User: The target is a Streptomyces DUF6221 family protein: MDTVMLVEFLRARLDEDEATARAVQDRSAPFDGQWEADSNTALRTANGHVLAHLPDGRPFKPGVLNHLARHDPARALQQTTALRAIANVHGRIGSHDWEDWLNNEPDARKRGCLECGPHAGYNGNPEGWCQTIRLLASVWSGHPDYQQEWAP
The starting minibinder, 64 residues long, is: SSEEEKKRMLALIAEALEAEVTVDEDGNKVYHIKDDISDERLKEIADKAAKKLGIEKIKYEKVN

Co-folded model of the target and the binder:
């Protein structure tokens, strides 16, 4: 029974999100990945290129284009950058040997994220993943590789 | 044996923080931390380690 480390799972999902956002570049014009809704009729780039419309000028259902424009590639890249930084901060587990020594807790045998310390990952989590990184991974709790023991 | 344990624990902490060690002009060790760890957590670790070692402080700087 092979298990995937939580941080490996998380990095893979962030890589997929980054690649998806970057794939929308337009070779013929500068593409900044900023989208706008033109009322309910068209999704456009910030520089005016039409990305999507329905035949015969039919409007999209209310709110659809606003949602798409709000979650554009530029925002996705900013989010991925921030989430990757959080994963880097919380994605390493410290040794219980020196944590016990530092805290005068002999034989406590705790493991935990270097940032949060050994108590953050102890409750029912033998791998030592802190609440912060477990919450982050839960964004993808529906992914087939997600492991239920990671739940916050 | 107590001093040997102190050396071992400090080395493990430095390894976990991915620290590089140099010696300054006065002969003092300086730890250069390459970890993403927060300033607050790093200060906590350094203060506790200094207390365990019986010294006033540990010299360190982040290189991020």
């Amino acid at each position: 029974m092979d298990t995937v480390m939580l941080v490996e799972f998380l990095r893979a999902r962030l890589d997929e999100d980054e690649a998806t956002a970057r794939a929308v570049q337009d070779r013929s014009a500068p593409f900044d990945g900023q989208w706008e809704a033109d009322s309910n009729t068209a999704l456009r780039t910030a520089n005016g290129h039409v990305l999507a419309h329905l035949p015969d000028g039919r409007p999209f259902k209310p709110g659809v284009l606003n949602h798409l424009a709000r979650h554009d590639p530029a925002r996705a890249l900013q989010q991925t950058t921030a989430l990757r930084a959080i994963a880097n901060v919380h994605g390493r587990i410290g040794s219980h040997d020196w944590e016990d020594w530092l805290n005068n807790e002999p034989d406590a045998r705790k493991r935990g994220c270097l940032e949060c310390g050994p108590h953050a990952g102890y409750n029912g989590n033998p791998e030592g993943w802190c609440q912060t990184i477990r919450l982050l991974a839960s964004v993808w709790s529906g992914h087939p590789d997600y492991q239920q023991e990671w739940a916050p | 044996s107590s001093e040997e344990e102190k050396k071992r624990m400090l080395a493990l902490i430095a390894e976990a923080l991915e620290a590089e060690v140099t010696v300054d002009e006065d002969g003092n060790k300086v730890y250069h931390i390459k970890d993403d760890i927060s300033d607050e957590r790093l200060k906590e670790i350094a203060d506790k380690a200094a207390k365990k070692l019986g010294i006033e402080k540990i010299k360190y700087e982040k290189v991020n």
What is the site like?

Model: Binder M9, I13 and A16 in helix 1, with I45, K48 and K52 in helix 2, surround a hydrophobic patch of target W98, W101 and L102. Binder R41 pairs with target E99, while binder loops reach target N88, V89, R92 and E115. All structures here are computer models, and all binding effects are predicted from them rather than measured.

User: Can the I13T+D36L+R41K binder out-bind the start?

Model: No, it is predicted to fall far short, with no reliable pose. I13 originally covers target W98, W101 and L102, loop residue D36 meets target N88 and V89, and R41 bonds to target E99 and the L114 backbone. Threonine offers less hydrophobic surface and lysine fewer hydrogen bonds, but this step cannot apportion blame.

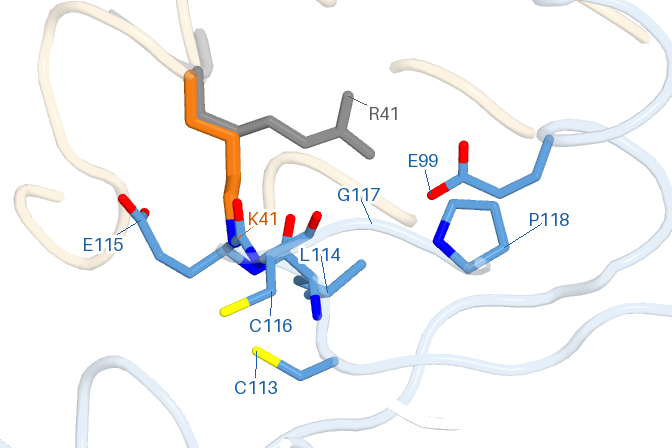
R41K overlaid on the earlier pose, with the old side chain gray, the new one orange and target residues, including E99, L114 and E115, blue. Here and below, any dashes link polar atoms that lie close in one sampled model; only those that persist from model to model count as bonds in the text.

User: Should M9L be considered a gain-of-binding swap?

Model: No, predicted binding drops sharply. M9 lies against target W98 and W101, whereas the variant has no dependable placement. Branched leucine may fit poorly where flexible methionine bends around the rings.

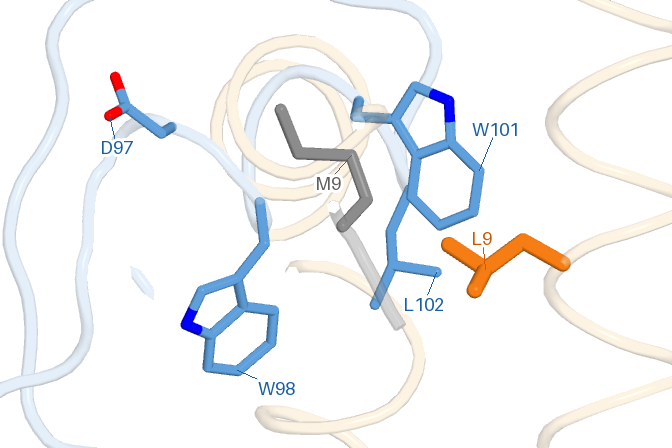
M9L overlaid on the earlier pose near target W98 and W101.

User: Is I37F worth synthesizing for tighter binding?

Model: Probably not; predicted binding looks unchanged, so the start remains the incumbent. Loop residue I37 grazes target L114 and E115. The larger phenylalanine rests against target R92 and L114, without evident benefit.

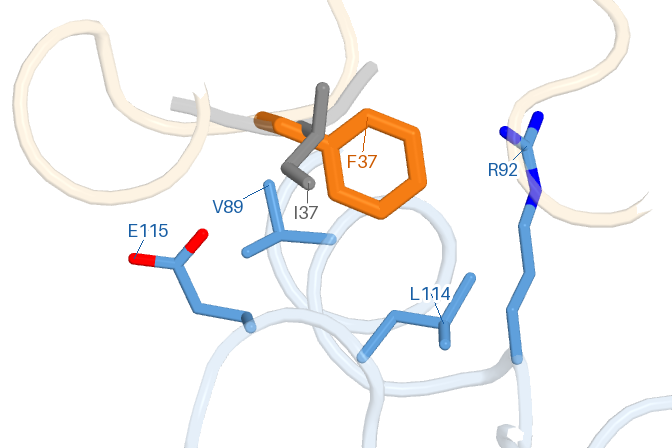
I37F beside target R92, L114 and E115.

User: Is binding preserved with E18Q?

Model: Preserved and improved in the prediction, making this the incumbent. Neutral glutamine gives up the loop's salt bridge to target R92 and finds no steady partner. Binder K6 newly meets target W101, so a shifted fit may help, though the contacts do not clearly explain the gain.

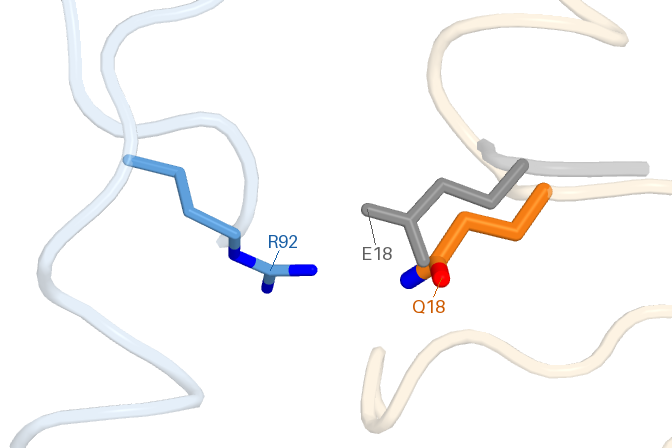
E18Q beside target R92.

User: Does M9L leave this new incumbent's affinity intact?

Model: No, predicted affinity plunges again. Methionine here touches target D97, W98 and W101, and leucine yields no trustworthy pose. Similar hydrophobicity apparently cannot make up for a different shape.

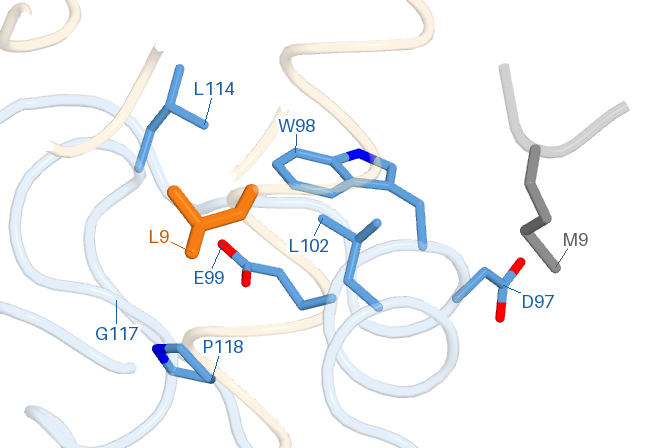
M9L overlaid on the earlier pose near target D97 and W98.

User: Can I13M out-bind the incumbent?

Model: No, it is predicted to fall short. Isoleucine touches target W98 and L102, while methionine keeps only W98. Binder L12 and E15 gain contacts, but binder D35 loses a salt bridge to target R92, and binder S38 its hydrogen bonds to target E115. This helix swap may therefore unsettle the loop.

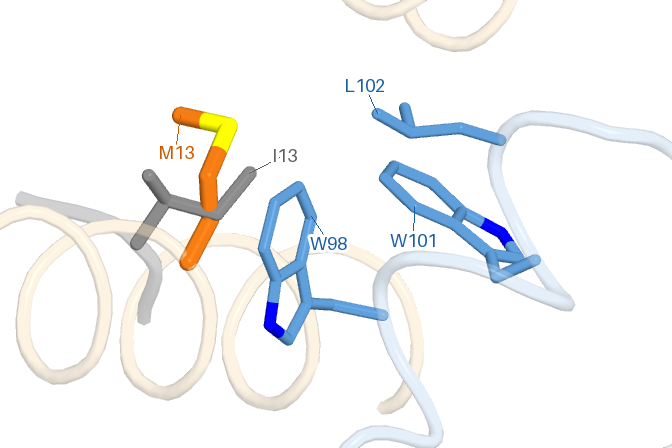
I13M beside target W98, W101 and L102.

User: Does A16H count as a gain-of-binding swap?

Model: No, it loses much of its predicted binding and has no convincing pose. Alanine's methyl group sits against target W98, probably leaving too little room for a polar ring.

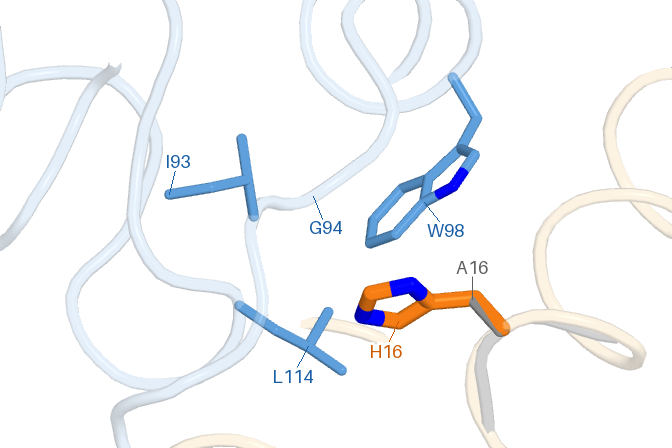
A16H overlaid on the earlier pose near target W98 and L114.

User: Is M9L+Q18E+I37F worth making for tighter binding?

Model: No, it is expected to bind far worse, and its placement is uncertain. Q18 has no steady contact to lose and I37 only light ones, whereas M9 lies on target D97, W98 and W101. M9L is the natural suspect, given its effect alone.

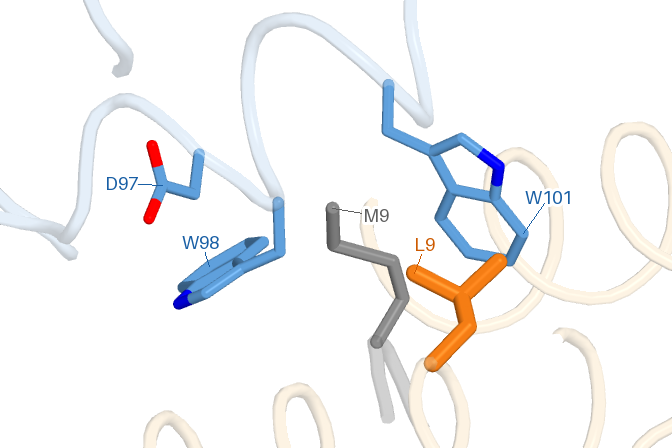
M9L overlaid on the earlier pose near target D97, W98 and W101.

User: Does binding survive E5M+A16W+I45V?

Model: No, it is greatly reduced in the model, with no clear pose. E5 in helix 1 only brushes target W101, but A16 and I45 both touch target W98. Tryptophan could crowd that ring and valine could leave a gap; their effects cannot be separated here.

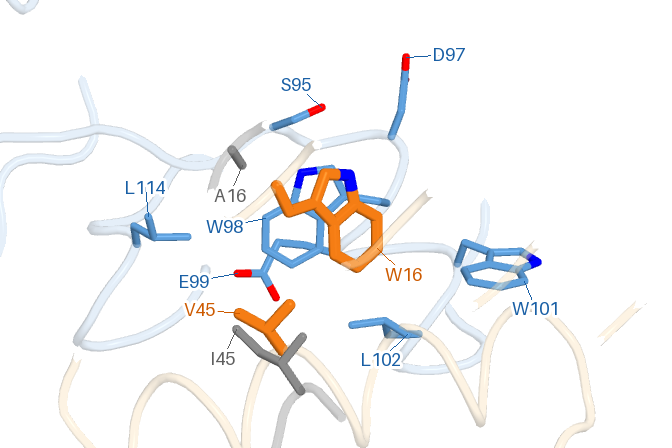
A16W+I45V overlaid on the earlier pose near target W98 and L102.

User: Does L12Y+A16M+I37F leave affinity intact?

Model: No, computed affinity drops steeply, and no reliable arrangement emerges. L12 and A16 both meet target W98 from helix 1. Since I37F is neutral on the starting design, extra bulk at those helix positions seems the likelier cause.

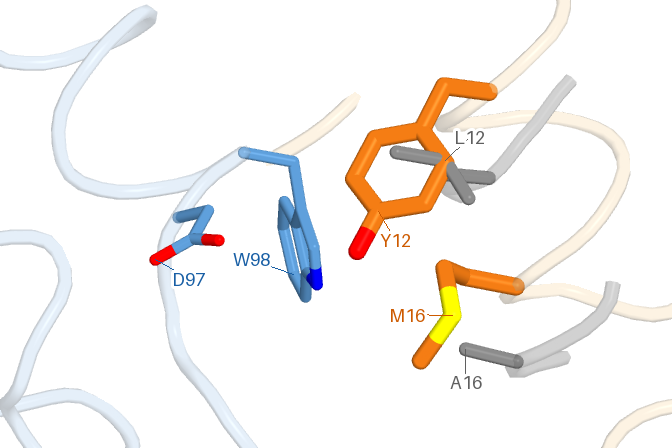
L12Y+A16M beside target D97 and W98.

User: Can E5R+D35E+K48L beat the incumbent?

Model: No, it is predicted to fall far short, without a settled pose. E5 skims target W101, D35 pairs with target R92, and K48 lies along target L102 while hydrogen-bonding to target N103. Leucine cannot make that side-chain bond, and glutamate's extra reach may upset the salt bridge, but no swap is isolated.

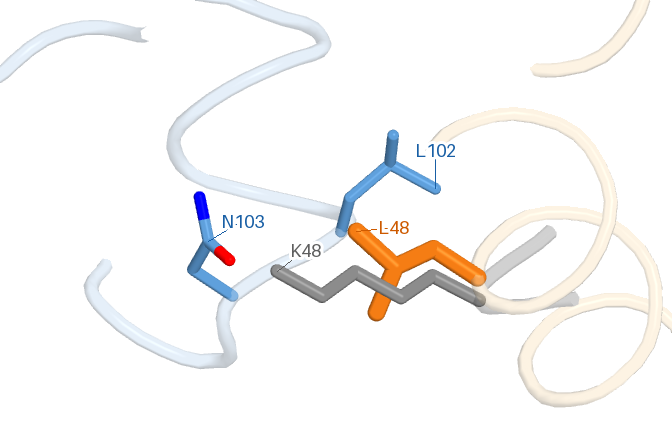
K48L overlaid on the earlier pose near target L102 and N103.

User: Should R41S be considered a gain of binding?

Model: No, the predicted loss is large, and the pose becomes uncertain. From helix 2, R41 forms a salt bridge with target E99 and hydrogen bonds to the backbone of target L114 and E115. Serine is uncharged and presumably too short to link them.

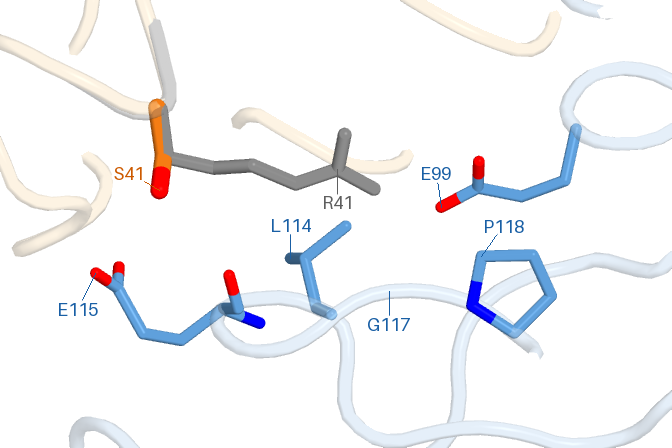
R41S overlaid on the earlier pose near target E99, L114 and E115.

User: Is I45L worth synthesizing for a tighter binder?

Model: No, it is predicted to bind far worse. I45 rests on target W98, while the leucine variant finds no dependable fit. The two side chains are equal in size, suggesting that the position of the branch matters.

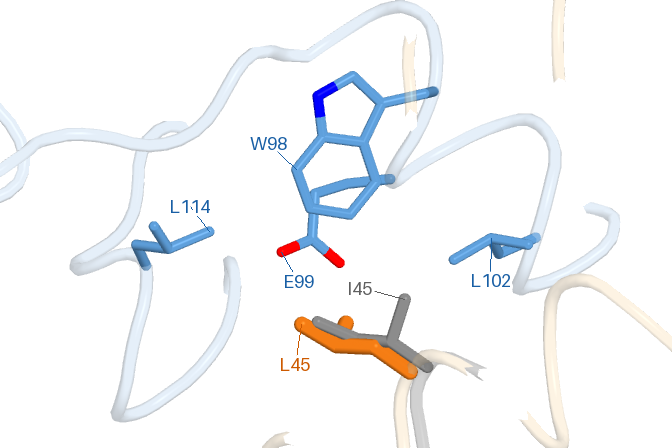
I45L overlaid on the earlier pose near target W98 and L102.

User: Is binding preserved with I13M+Q18E+I37F?

Model: Preserved and improved, by prediction, and all three swaps carry forward. M13 keeps target W98 but releases L102, E18 regains the salt bridge to target R92, and F37 lies against target R92 and L114. Binder E5 and A16 pick up target W101 and L114 respectively, although binder E44 approaches the like-charged target E99.

Separately, I13M hurts, I37F is neutral and glutamate at 18 trails glutamine. The swaps thus seem to depend on one another, perhaps because the loop contacts suit a slightly different seating of helix 1.

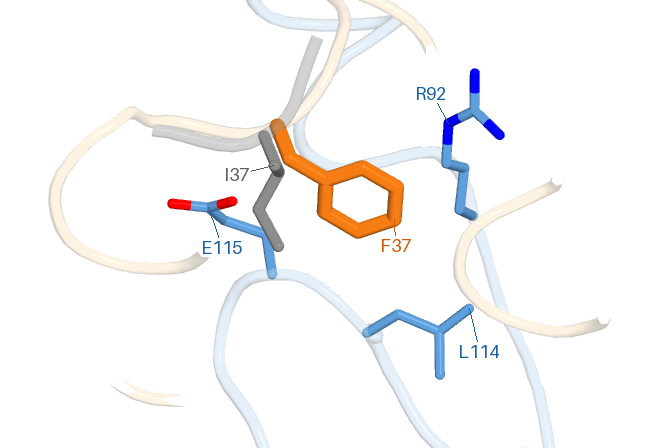
I37F beside target R92, L114 and E115.

User: Does D35A leave affinity intact?

Model: Predicted affinity actually increases, so this becomes the incumbent. D35 has no steady target contact by this stage, whereas alanine nestles against target R92. A small neutral group may suit the loop now that binder E18 supplies the countercharge. The gain comes despite binder A16 leaving target L114 and binder F37 leaving target R92.

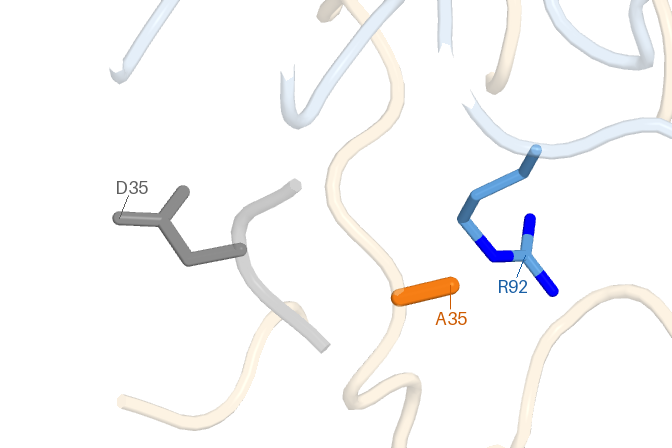
D35A beside target R92, with the old binder overlaid on the new pose.

User: Can R41E out-bind that design?

Model: No, it falls far short in the prediction and has no credible pose. Glutamate likely repels target E99, and it cannot donate arginine's hydrogen bonds to the backbone of target L114 and E115.

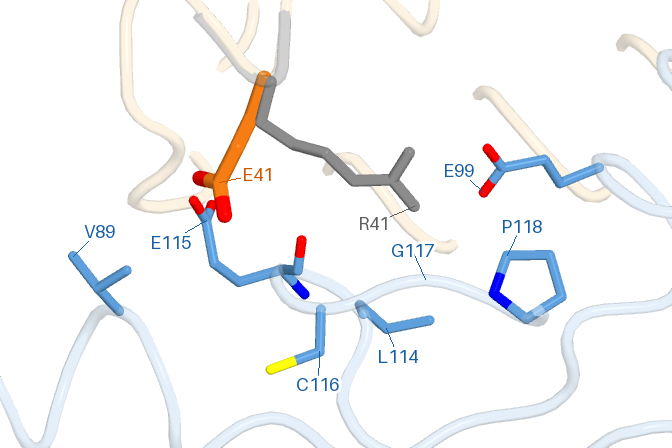
R41E overlaid on the earlier pose near target E99, L114 and E115.

User: Is I45N a gain-of-binding swap?

Model: No, modelled binding is far weaker, with no definite placement. Isoleucine gives target W98 a hydrophobic partner, whereas asparagine's amide is probably costly to bury there.

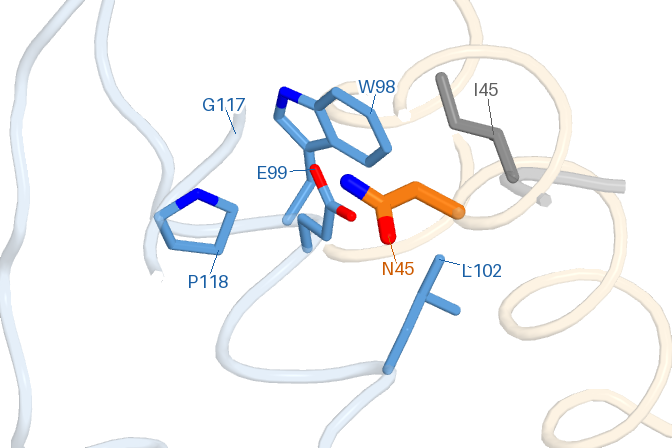
I45N overlaid on the earlier pose near target W98 and L102.

User: Is M9A worth making if I want tighter binding?

Model: Probably not; predicted binding is about the same, and the incumbent stays. Alanine keeps target W101 but loses D97 and W98, and binder E5 also leaves target W101. A new salt bridge from binder R8 to target D97 may compensate. Position 9 seems to tolerate shrinking better than branching, though the leucine results come from earlier designs.

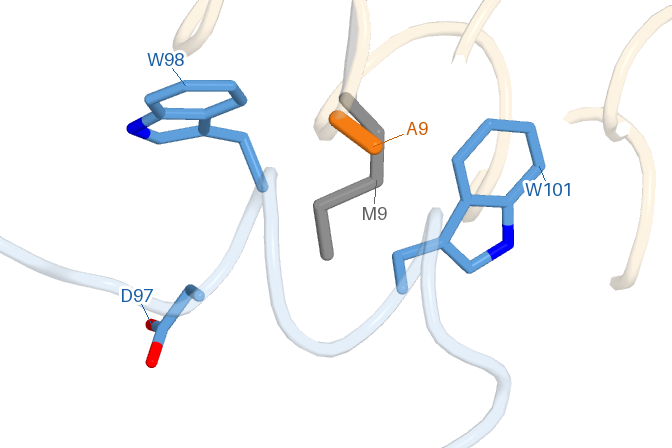
M9A beside target D97, W98 and W101.

User: Is binding preserved with E18K+A35S+F37I?

Model: No, predicted binding is greatly reduced. K18 replaces the salt bridge to target R92 with a nearby like charge. S35 loses target R92 and only grazes L114, while I37 retains phenylalanine's contacts with target L114 and E115. Repulsion is a plausible cause, but all three swaps may contribute.

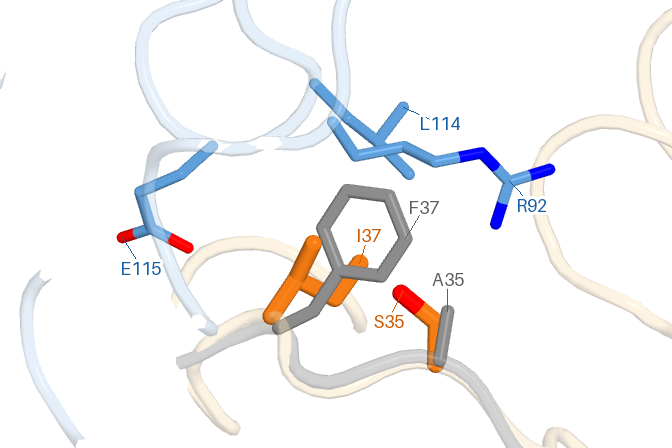
A35S+F37I beside target R92, L114 and E115.

User: Which design is best overall?

Model: The start plus I13M+D35A+I37F, which has a confidently modelled interface and is predicted to bind far better than the original: SSEEEKKRMLALMAEALEAEVTVDEDGNKVYHIKADFSDERLKEIADKAAKKLGIEKIKYEKVN

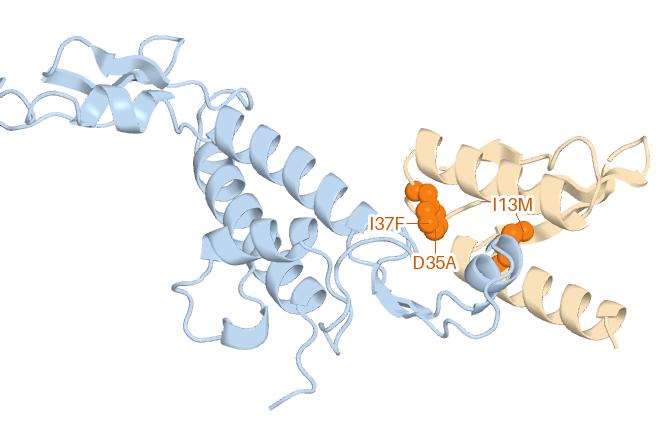
The final complex, with the target pale blue, the binder pale orange and the I13M+D35A+I37F side chains as orange spheres.

User: What does this target want from a binder?

Model: The predictions favor closely fitted hydrophobic side chains around target W98: binder L12, a small A16, a beta-branched I45, and methionine at 9, where alanine is also tolerated. They favor arginine at 41 to link target E99 with the backbone of target L114 and E115. The best design also keeps binder S38 bonded to target E115, and binder K48 and K52 lying along target L102 with their tips free to make hydrogen bonds.

Near target R92 and L114, the preferred binder combination is an acidic E18, a small A35 and an aromatic F37, accompanied by M13 in helix 1, and it is best treated as a set. The predictions argue against leucine at 9 or 45, bulk at 16, a polar residue at 45, a short or acidic one at 41 and, less certainly, positive charge at 18.